Fitting a nanobody to a largely helical site on a bacterial acetyltransferase

A surface that mixes hydrophobic and charged side chains poses an awkward problem: a binder must cover the oily groups without stripping water from the charges and leaving them unpaired. The largely helical site studied here, on bacterial [ribosomal protein bS18]-alanine N-acetyltransferase, was such a surface. Every structure and every effect on binding below was computed, not measured.

Target sequence: MSERQLRDAEPRDLDQLLEIERAQFPEPWTRSMLLDEIGNHDSRRYRVLELAGEILGYAGVMFVLGDELHLNSIATKPGFEGSGVARALMDDLIFDAENRGVARATLEVAASNERAQRLYYHYGFSPVGVRRRYYSLTGEDALIMWAHWDEPKA

Starting nanobody: DVQLVESGGGLVQPGGSLRLSCAASGFTLSGDTMGWFRQAPGKEREFIGAISLSNNIVYYADSEQGRFTISRDNSKNTLYLQMNSLRPEDTAVYYCAKRDRSSPLLKRDSAYDYWGQGTLVTVSS

Structure prediction before any mutation:
Amino acid sequence: MSERQLRDAEPRDLDQLLEIERAQFPEPWTRSMLLDEIGNHDSRRYRVLELAGEILGYAGVMFVLGDELHLNSIATKPGFEGSGVARALMDDLIFDAENRGVARATLEVAASNERAQRLYYHYGFSPVGVRRRYYSLTGEDALIMWAHWDEPKA
Amino acid sequence: DVQLVESGGGLVQPGGSLRLSCAASGFTLSGDTMGWFRQAPGKEREFIGAISLSNNIVYYADSEQGRFTISRDNSKNTLYLQMNSLRPEDTAVYYCAKRDRSSPLLKRDSAYDYWGQGTLVTVSS
């Protein structure tokens, strides 16, 4: 009965998504920006992990050039960290990427965000560069990370 | 050391059902992902589905169209593949596999580090 479900984000989710955005990011998306993102099915896909009407987390990607994706956002509702929410969302997005023939991914992450970096290392991302003062409100640098999931195993 | 042993294969008539078992040892059914694959004679190994052991979410190949179900019984340290409405085209050696952080991919056999010896399923025409 009360099982976690993955599904596409919908406009009815916006209040909960914005609550998570404000809790997890210093520069949260506005309501209109987030609505535009979840409605853009041509190049984006936004997913939620839901339990009985409660959004436990969400993630969104942009598909670029037909053979890569950019992880735009991934966030866990406060209080659910460490309960597998981010991993469920990552697995779901990667499965969708595999179905589309996409096996390369990139993202930006704050240099200070060690939890997110550990997650990304687990999923095969590694740093390739730094963008200085990428986050305008905090002045913080971003690590640029790439994953190449179609490369042979060592 | 990690070991996977499949069982439950055999001869079955078209339209029949079988449940395959994958007994695991050397690890607890927790953490990363396990999958089921099959290989028909002369063909490449084909993804059937996978289960995330940490969140219990199951992923199926589109080709199965709801005929197969993956489940587990942690008390027996065993993964299952329930196969219904079997067809002659399902004749193959069936393998379970375990991913050990080598790749985040789910469908590629190269993403899986440990494999069982396989169990033969024959669907007579």
């Amino acid at each position: 009965m009360s099982e976690r479900q993955l599904r596409d984000a919908e406009p009815r989710d916006l209040d909960q998504l914005l609550e998570i955005e404000r809790a997890q990011f210093p520069e949260p998306w506005t309501r209109s920006m987030l609505l535009d993102e979840i409605g853009n099915h041509d190049s984006r896909r936004y997913r939620v992990l839901e339990l009985a009407g409660e959004i436990l987390g969400y993630a969104g990607v942009m598909f670029v050039l037909g053979d890569e994706l950019h992880l735009n956002s991934i966030a866990t509702k406060p209080g659910f960290e460490g309960s597998g929410v981010a991993r469920a969302l990552m697995d779901d997005l990667i499965f969708d990427a595999e179905n589309r023939g996409v096996a390369r991914a990139t993202l930006e992450v704050a240099a200070s965000n060690e939890r997110a970096q550990r997650l990304y290392y687990h999923y095969g991302f590694s740093p390739v560069g730094v963008r200085r003062r990428y986050y305008s409100l905090t002045g913080e640098d971003a690590l640029i990370m790439w994953a190449h999931w179609d490369e042979p195993k060592a | 050391d990690v070991q996977l042993v499949e069982s439950g294969g055999g001869l079955v008539q078209p339209g029949g059902s079988l449940r395959l078992s994958c007994a695991a040892s050397g690890f607890t059914l927790s953490g990363d992902t396990m999958g089921w694959f099959r290989q028909a004679p002369g063909k490449e190994r084909e993804f059937i589905g996978a289960i995330s052991l940490s969140n219990n979410i199951v992923y199926y190949a589109d080709s199965e169209q709801g005929r197969f179900t993956i489940s587990r019984d942690n008390s027996k340290n065993t993964l299952y593949l329930q196969m219904n409405s079997l067809r002659p085209e399902d004749t193959a050696v069936y393998y379970c596999a375990k991913r050990d952080r080598s790749s985040p991919l789910l469908k590629r056999d190269s993403a899986y580090d440990y494999w069982g010896q396989g169990t033969l399923v024959t669907v007579s025409s």

Residues were numbered sequentially along each chain, without an antibody scheme. Initially, the binder's F47, Y59, L106 and K107 surrounded target F95, while CDR2 reached target L6 and A88, and CDR3 reached I94, Y123 and W149. Each candidate was made from, and compared with, the best design so far, called the baseline.

The first candidate combined R99L, R101K and L106F, and was predicted to be harmful. Leucine could not maintain the salt bridge from binder R99 to target D91. Binder F106 lay against D91 and F95, but the backbone hydrogen bonds from 106 and 107 to target E98 disappeared. Position 101 made no lasting contact either way. The added packing may not have repaid the lost polar bonds.

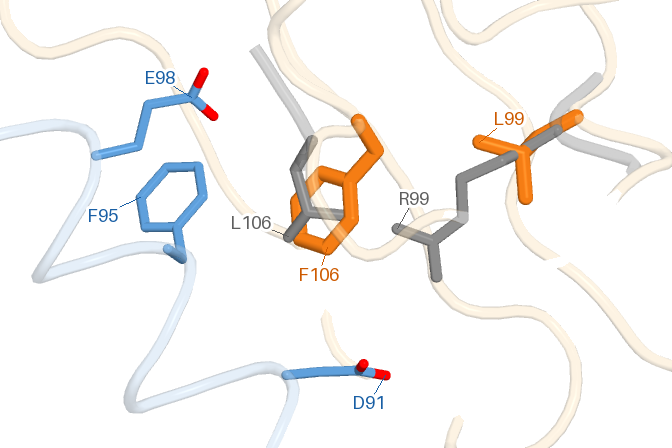
L106F and R99L near target D91, F95 and E98, with old side chains gray, new ones orange and target residues blue. In every panel, a dashed line is a polar contact in that particular model; only those that persist from model to model count as bonds in the text.

The single swap I57D was expected to reduce affinity sharply. Binder I57 had rested on target L6, and with aspartate the nanobody could not be placed reliably. A carboxylate is costly to dehydrate and probably made a poor partner for leucine.

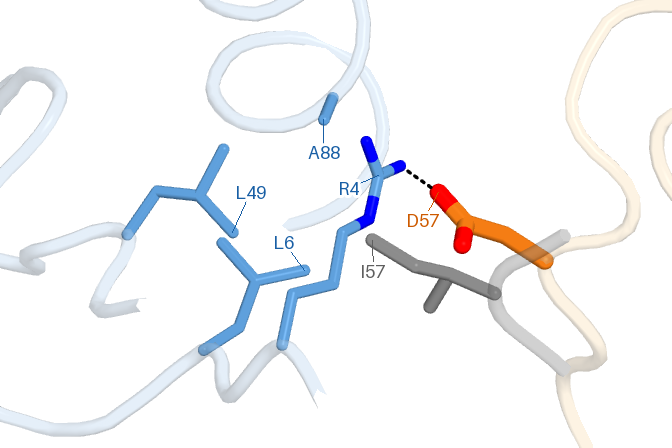
I57D beside target R4, L6, L49 and A88.

Together, N55E, P104M and L105M gave a large predicted loss. In the baseline, binder N55 met target A88, P104 sat against I94, Y123 and W149, and L105 lay on E98 and W149. The candidate had no well-defined binding mode, so its contacts could not reveal which longer side chain was responsible.

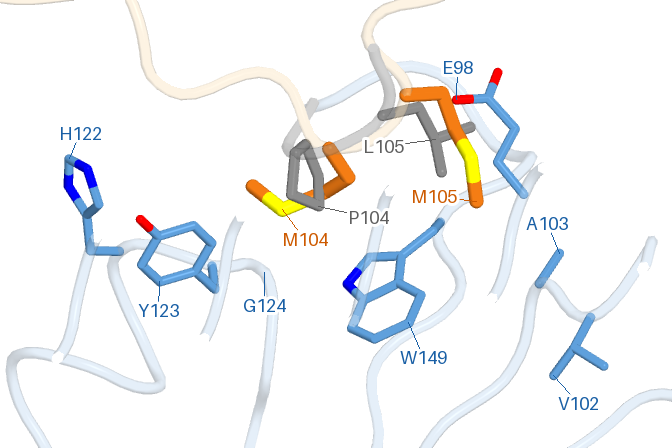
P104M and L105M near target E98, Y123 and W149.

The combination of P104V, K107R and D113E was predicted to be harmless but no improvement. Binder V104 kept the hydrophobic partners of proline, R107 added packing against target N99, and position 113 stayed out of contact. Although binder Y59 also gained target L6 and D92, the starting design remained the baseline.

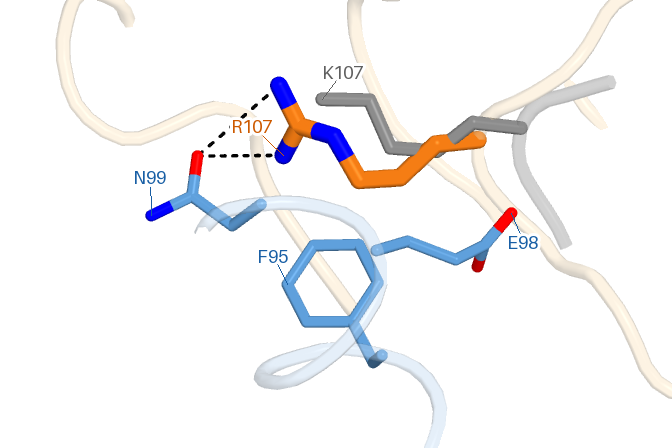
K107R beside target F95, E98 and N99.

Y59G alone was predicted to be very harmful. The binder's tyrosine had leaned on target F95, and without it no dependable complex emerged. Loss of the aromatic contact was a likely cause, although glycine may also have loosened the CDR2 backbone.

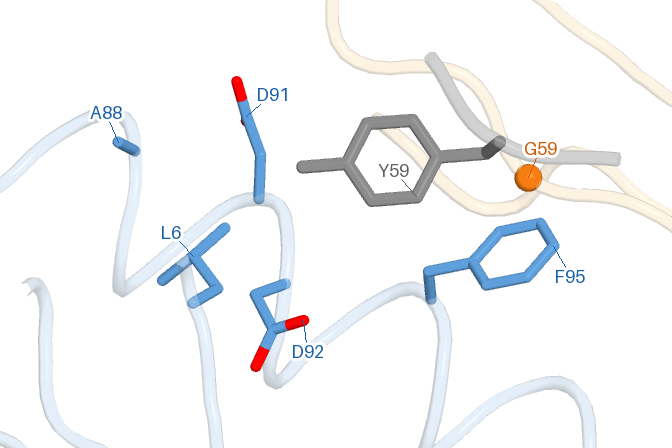
Y59G near target L6, D91, D92 and F95.

On its own, K107R produced a predicted gain and became the baseline. Like lysine, arginine lay along target F95 and E98 and kept the backbone bond to E98. It exchanged a hydrogen bond to N99 for one to the F95 backbone and packed against N99, plausibly helped by its broad guanidinium group. Elsewhere, binder N55 gained hydrogen bonds to target R4 and the G84 backbone, and Y59 reached D92. The accompanying swaps had apparently masked this benefit earlier.

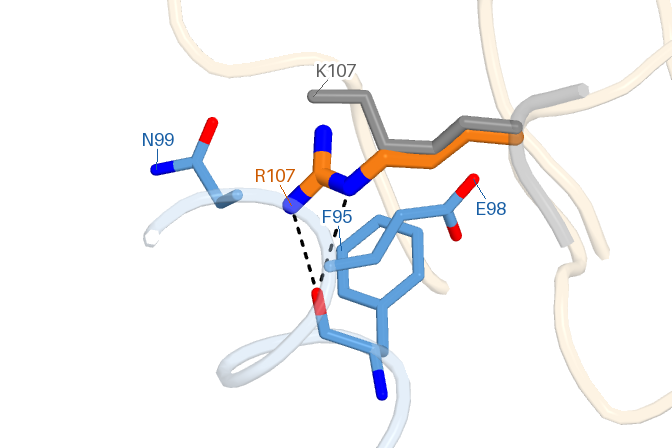
K107R with target F95, E98 and N99.

A candidate carrying N55D, S103T and L105V was expected to bind far more weakly. Aspartate lacked the amide donor with which binder N55 could bond to the target G84 backbone, and valine offered less reach toward E98 and W149. Binder S103 had only grazed target K153. With the complex poorly defined, these explanations remained conjecture.

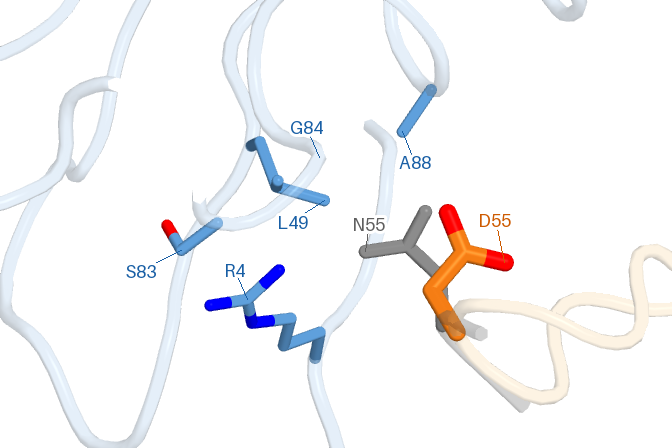
N55D near target R4, G84 and A88.

N55A, R107Q and R108F likewise brought a large predicted loss. They removed the binder's hydrogen-bonding amide at 55, the arginine spanning target F95, E98 and N99, and the charge that paired binder R108 with E98. No trustworthy arrangement was found, and the effects could not be separated.

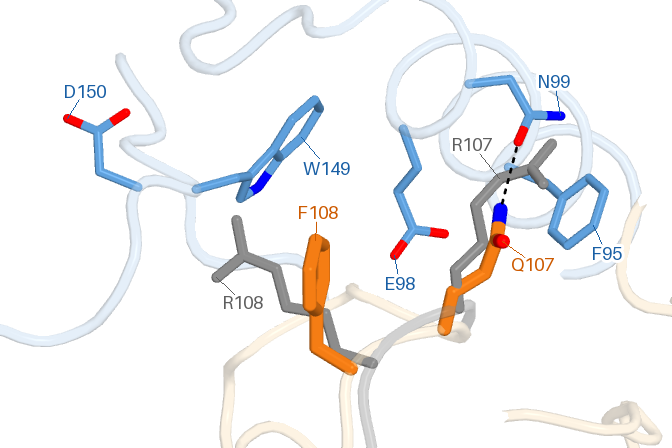
R107Q and R108F near target F95, E98, N99 and W149.

Tested singly, R108S was predicted to be harmful. The salt bridge to target E98 gave way to a backbone hydrogen bond. Binder R107 gained a bond to target N99, but N55 lost its bonds to R4 and G84, and R99 its bridge to D91. Such scattered changes suggested that serine affected how the whole binder sat.

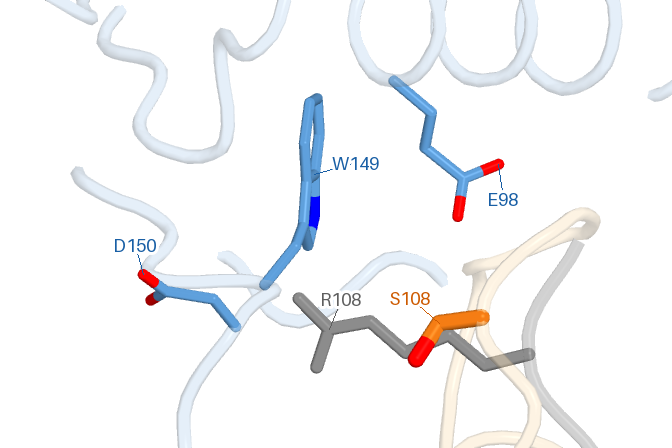
R108S beside target E98, W149 and D150.

The swaps L53D, R101P and P104V were expected to enhance affinity, and all were carried forward. Where binder L53 had lacked a steady partner, D53 formed a salt bridge with target R87. P101 gave up a marginal contact with target K153, and V104 retained I94, Y123 and W149. Binder Y59 gained target L6 and R107 bonded to N99, while the R99 bridge to D91 was lost. The new charge pair was a plausible contributor, though it was never isolated.

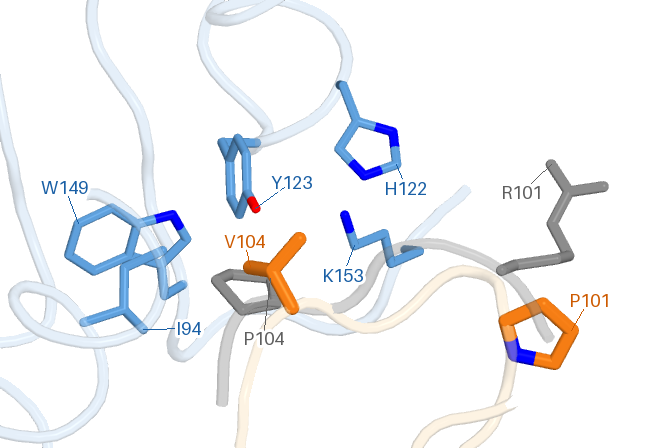
P104V and R101P near target I94, Y123, W149 and K153.

A predicted loss followed from V104M, L105Y and R107N. Binder M104 touched target G124 instead of I94, while Y105 kept the partners of leucine and bonded to the W149 backbone. The shorter N107 still met target F95 and E98 but lost its hydrogen bonds to E98 and N99. Gains elsewhere, including a renewed bridge from binder R108 to E98, apparently did not compensate.

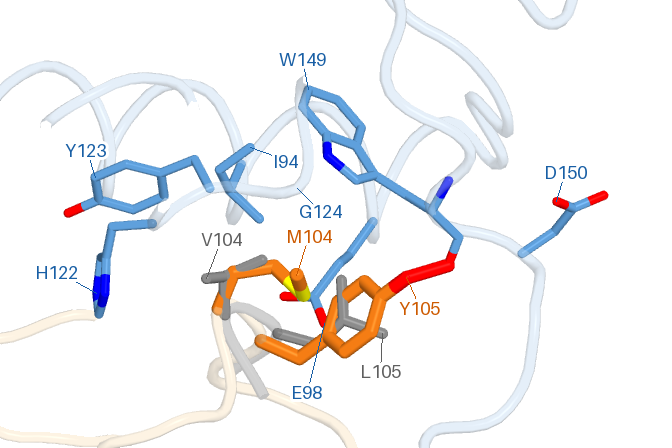
V104M and L105Y near target I94, E98, G124 and W149.

S52T, N55L and R108P were jointly predicted to be helpful and entered the baseline. Binder N55, by then only brushing target G84 and A88, became a leucine that packed against both and against R4. Position 52 stayed at the fringe of target D91, and P108 lost the backbone bond to E98. Binder Y59 gained a bond to the D92 backbone, while R107 lost its packing on N99. Closer packing at 55 or a stiffer CDR3 could have explained the gain.

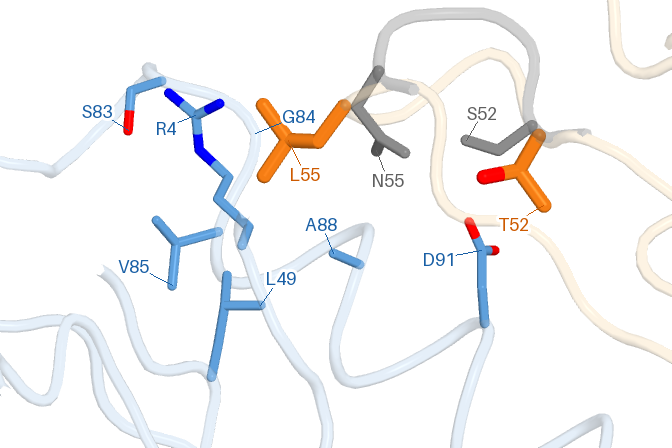
N55L and S52T near target R4, G84, A88 and D91.

With S54P, L55V and R107G, affinity was expected to fall. Binder S54 had fitted against target R87 and A88 and hydrogen-bonded to D91, whereas proline merely skimmed G84. V55 kept the partners of leucine, but G107 retained only the backbone bond to target E98. The contacts therefore pointed toward 54 and 107, whose losses seemingly outweighed relief of a close approach between the like charges of binder D53 and target D91.

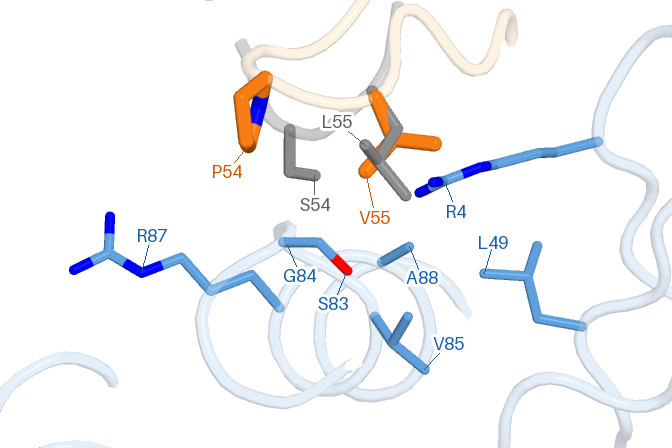
L55V and S54P near target R4, G84, R87 and A88.

The set L55H, V104Y and L105K was predicted to be strongly harmful. It replaced aliphatic binder residues that had covered target A88 at one end of the site and W149 at the other. Added bulk or polarity may have spoiled those fits, but the candidate's placement was too uncertain to tell.

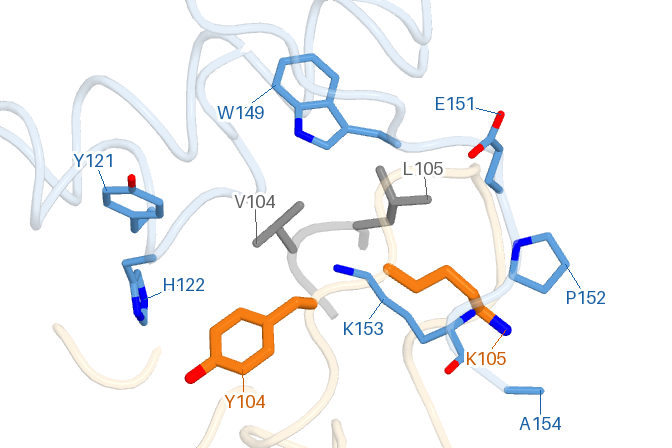
V104Y and L105K laid onto the earlier design's pose, near target H122, W149 and K153.

Combining L55H with S102Q and V104M also gave a large predicted loss. Binder H55 hydrogen-bonded to target R4 and the S83 backbone but no longer covered G84 or A88. Q102 lost the backbone bond that serine had made to target K153, while M104 kept the partners of valine. Binder S54 also lost its hold on R87 and D91, suggesting that CDR2 had shifted.

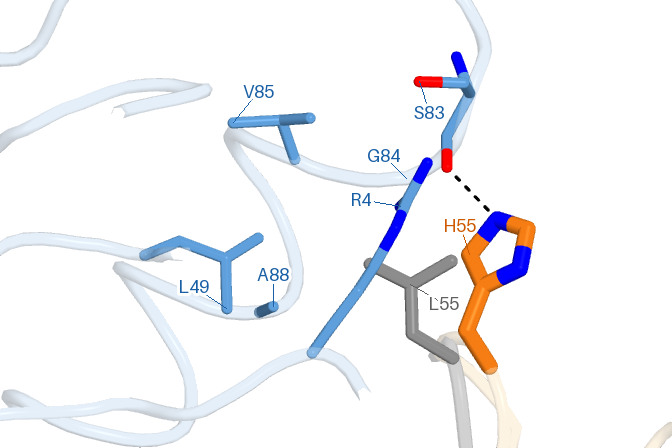
L55H beside target R4, S83, G84 and A88.

L55N, S102G and V104P were expected to reduce affinity greatly, although two of them restored starting residues. Binder N55 traded packing for hydrogen bonds to target R4 and G84, G102 lost K153, and P104 missed I94. Binder S54 again lost R87 and D91. As in the preceding candidate, new polar bonds seemed insufficient to replace the contacts surrendered.

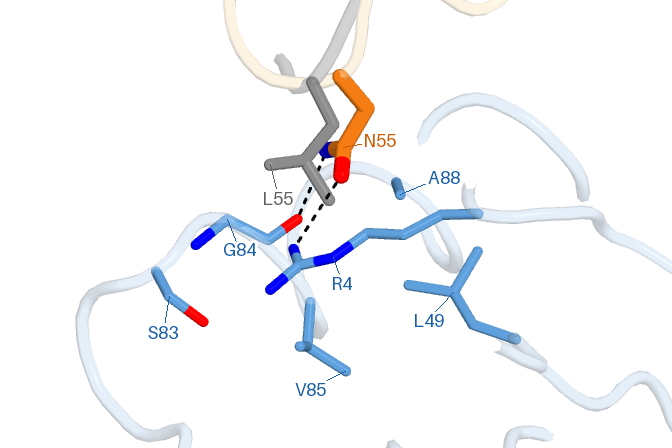
L55N beside target R4, G84 and A88.

The best design overall thus carried S52T, L53D, N55L, R101P, P104V, K107R and R108P. It represented a large predicted gain over the start, and its interface was modelled with confidence.

Final sequence: DVQLVESGGGLVQPGGSLRLSCAASGFTLSGDTMGWFRQAPGKEREFIGAITDSLNIVYYADSEQGRFTISRDNSKNTLYLQMNSLRPEDTAVYYCAKRDPSSVLLRPDSAYDYWGQGTLVTVSS

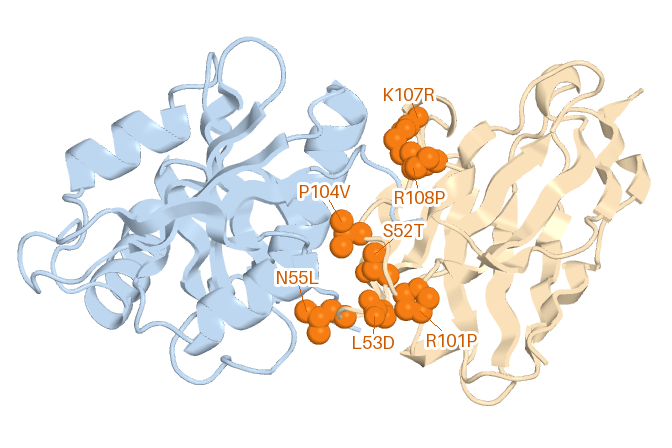
The whole final complex, with the target pale blue, the binder pale orange and side chains that differ from the start as orange spheres.

The predictions favored a binder that enclosed target F95 with F47, Y59, L106 and R107, and covered target L6 with I57. Single swaps gave the clearest support to tyrosine over glycine at 59, a hydrophobic residue over an acid at 57, and arginine over lysine at 107. Combined swaps suggested compact valine at 104 and leucine at 105 against target W149, and leucine at 55 against R4, G84 and A88. Around these, the favored polar contacts joined binder D53 to target R87, S54 to D91, S102 to K153, and the CDR3 backbone to E98.

Designs fared worse when they shortened binder residue 107, placed an acid at 55, or introduced bulky residues at 104, though always alongside other swaps. Serine at 108 was unfavorable, yet proline there was compatible with a gain, so its salt bridge was not essential. Overall, the predictions favored adding polar bonds around intact hydrophobic packing, and disfavored giving up that packing to obtain them.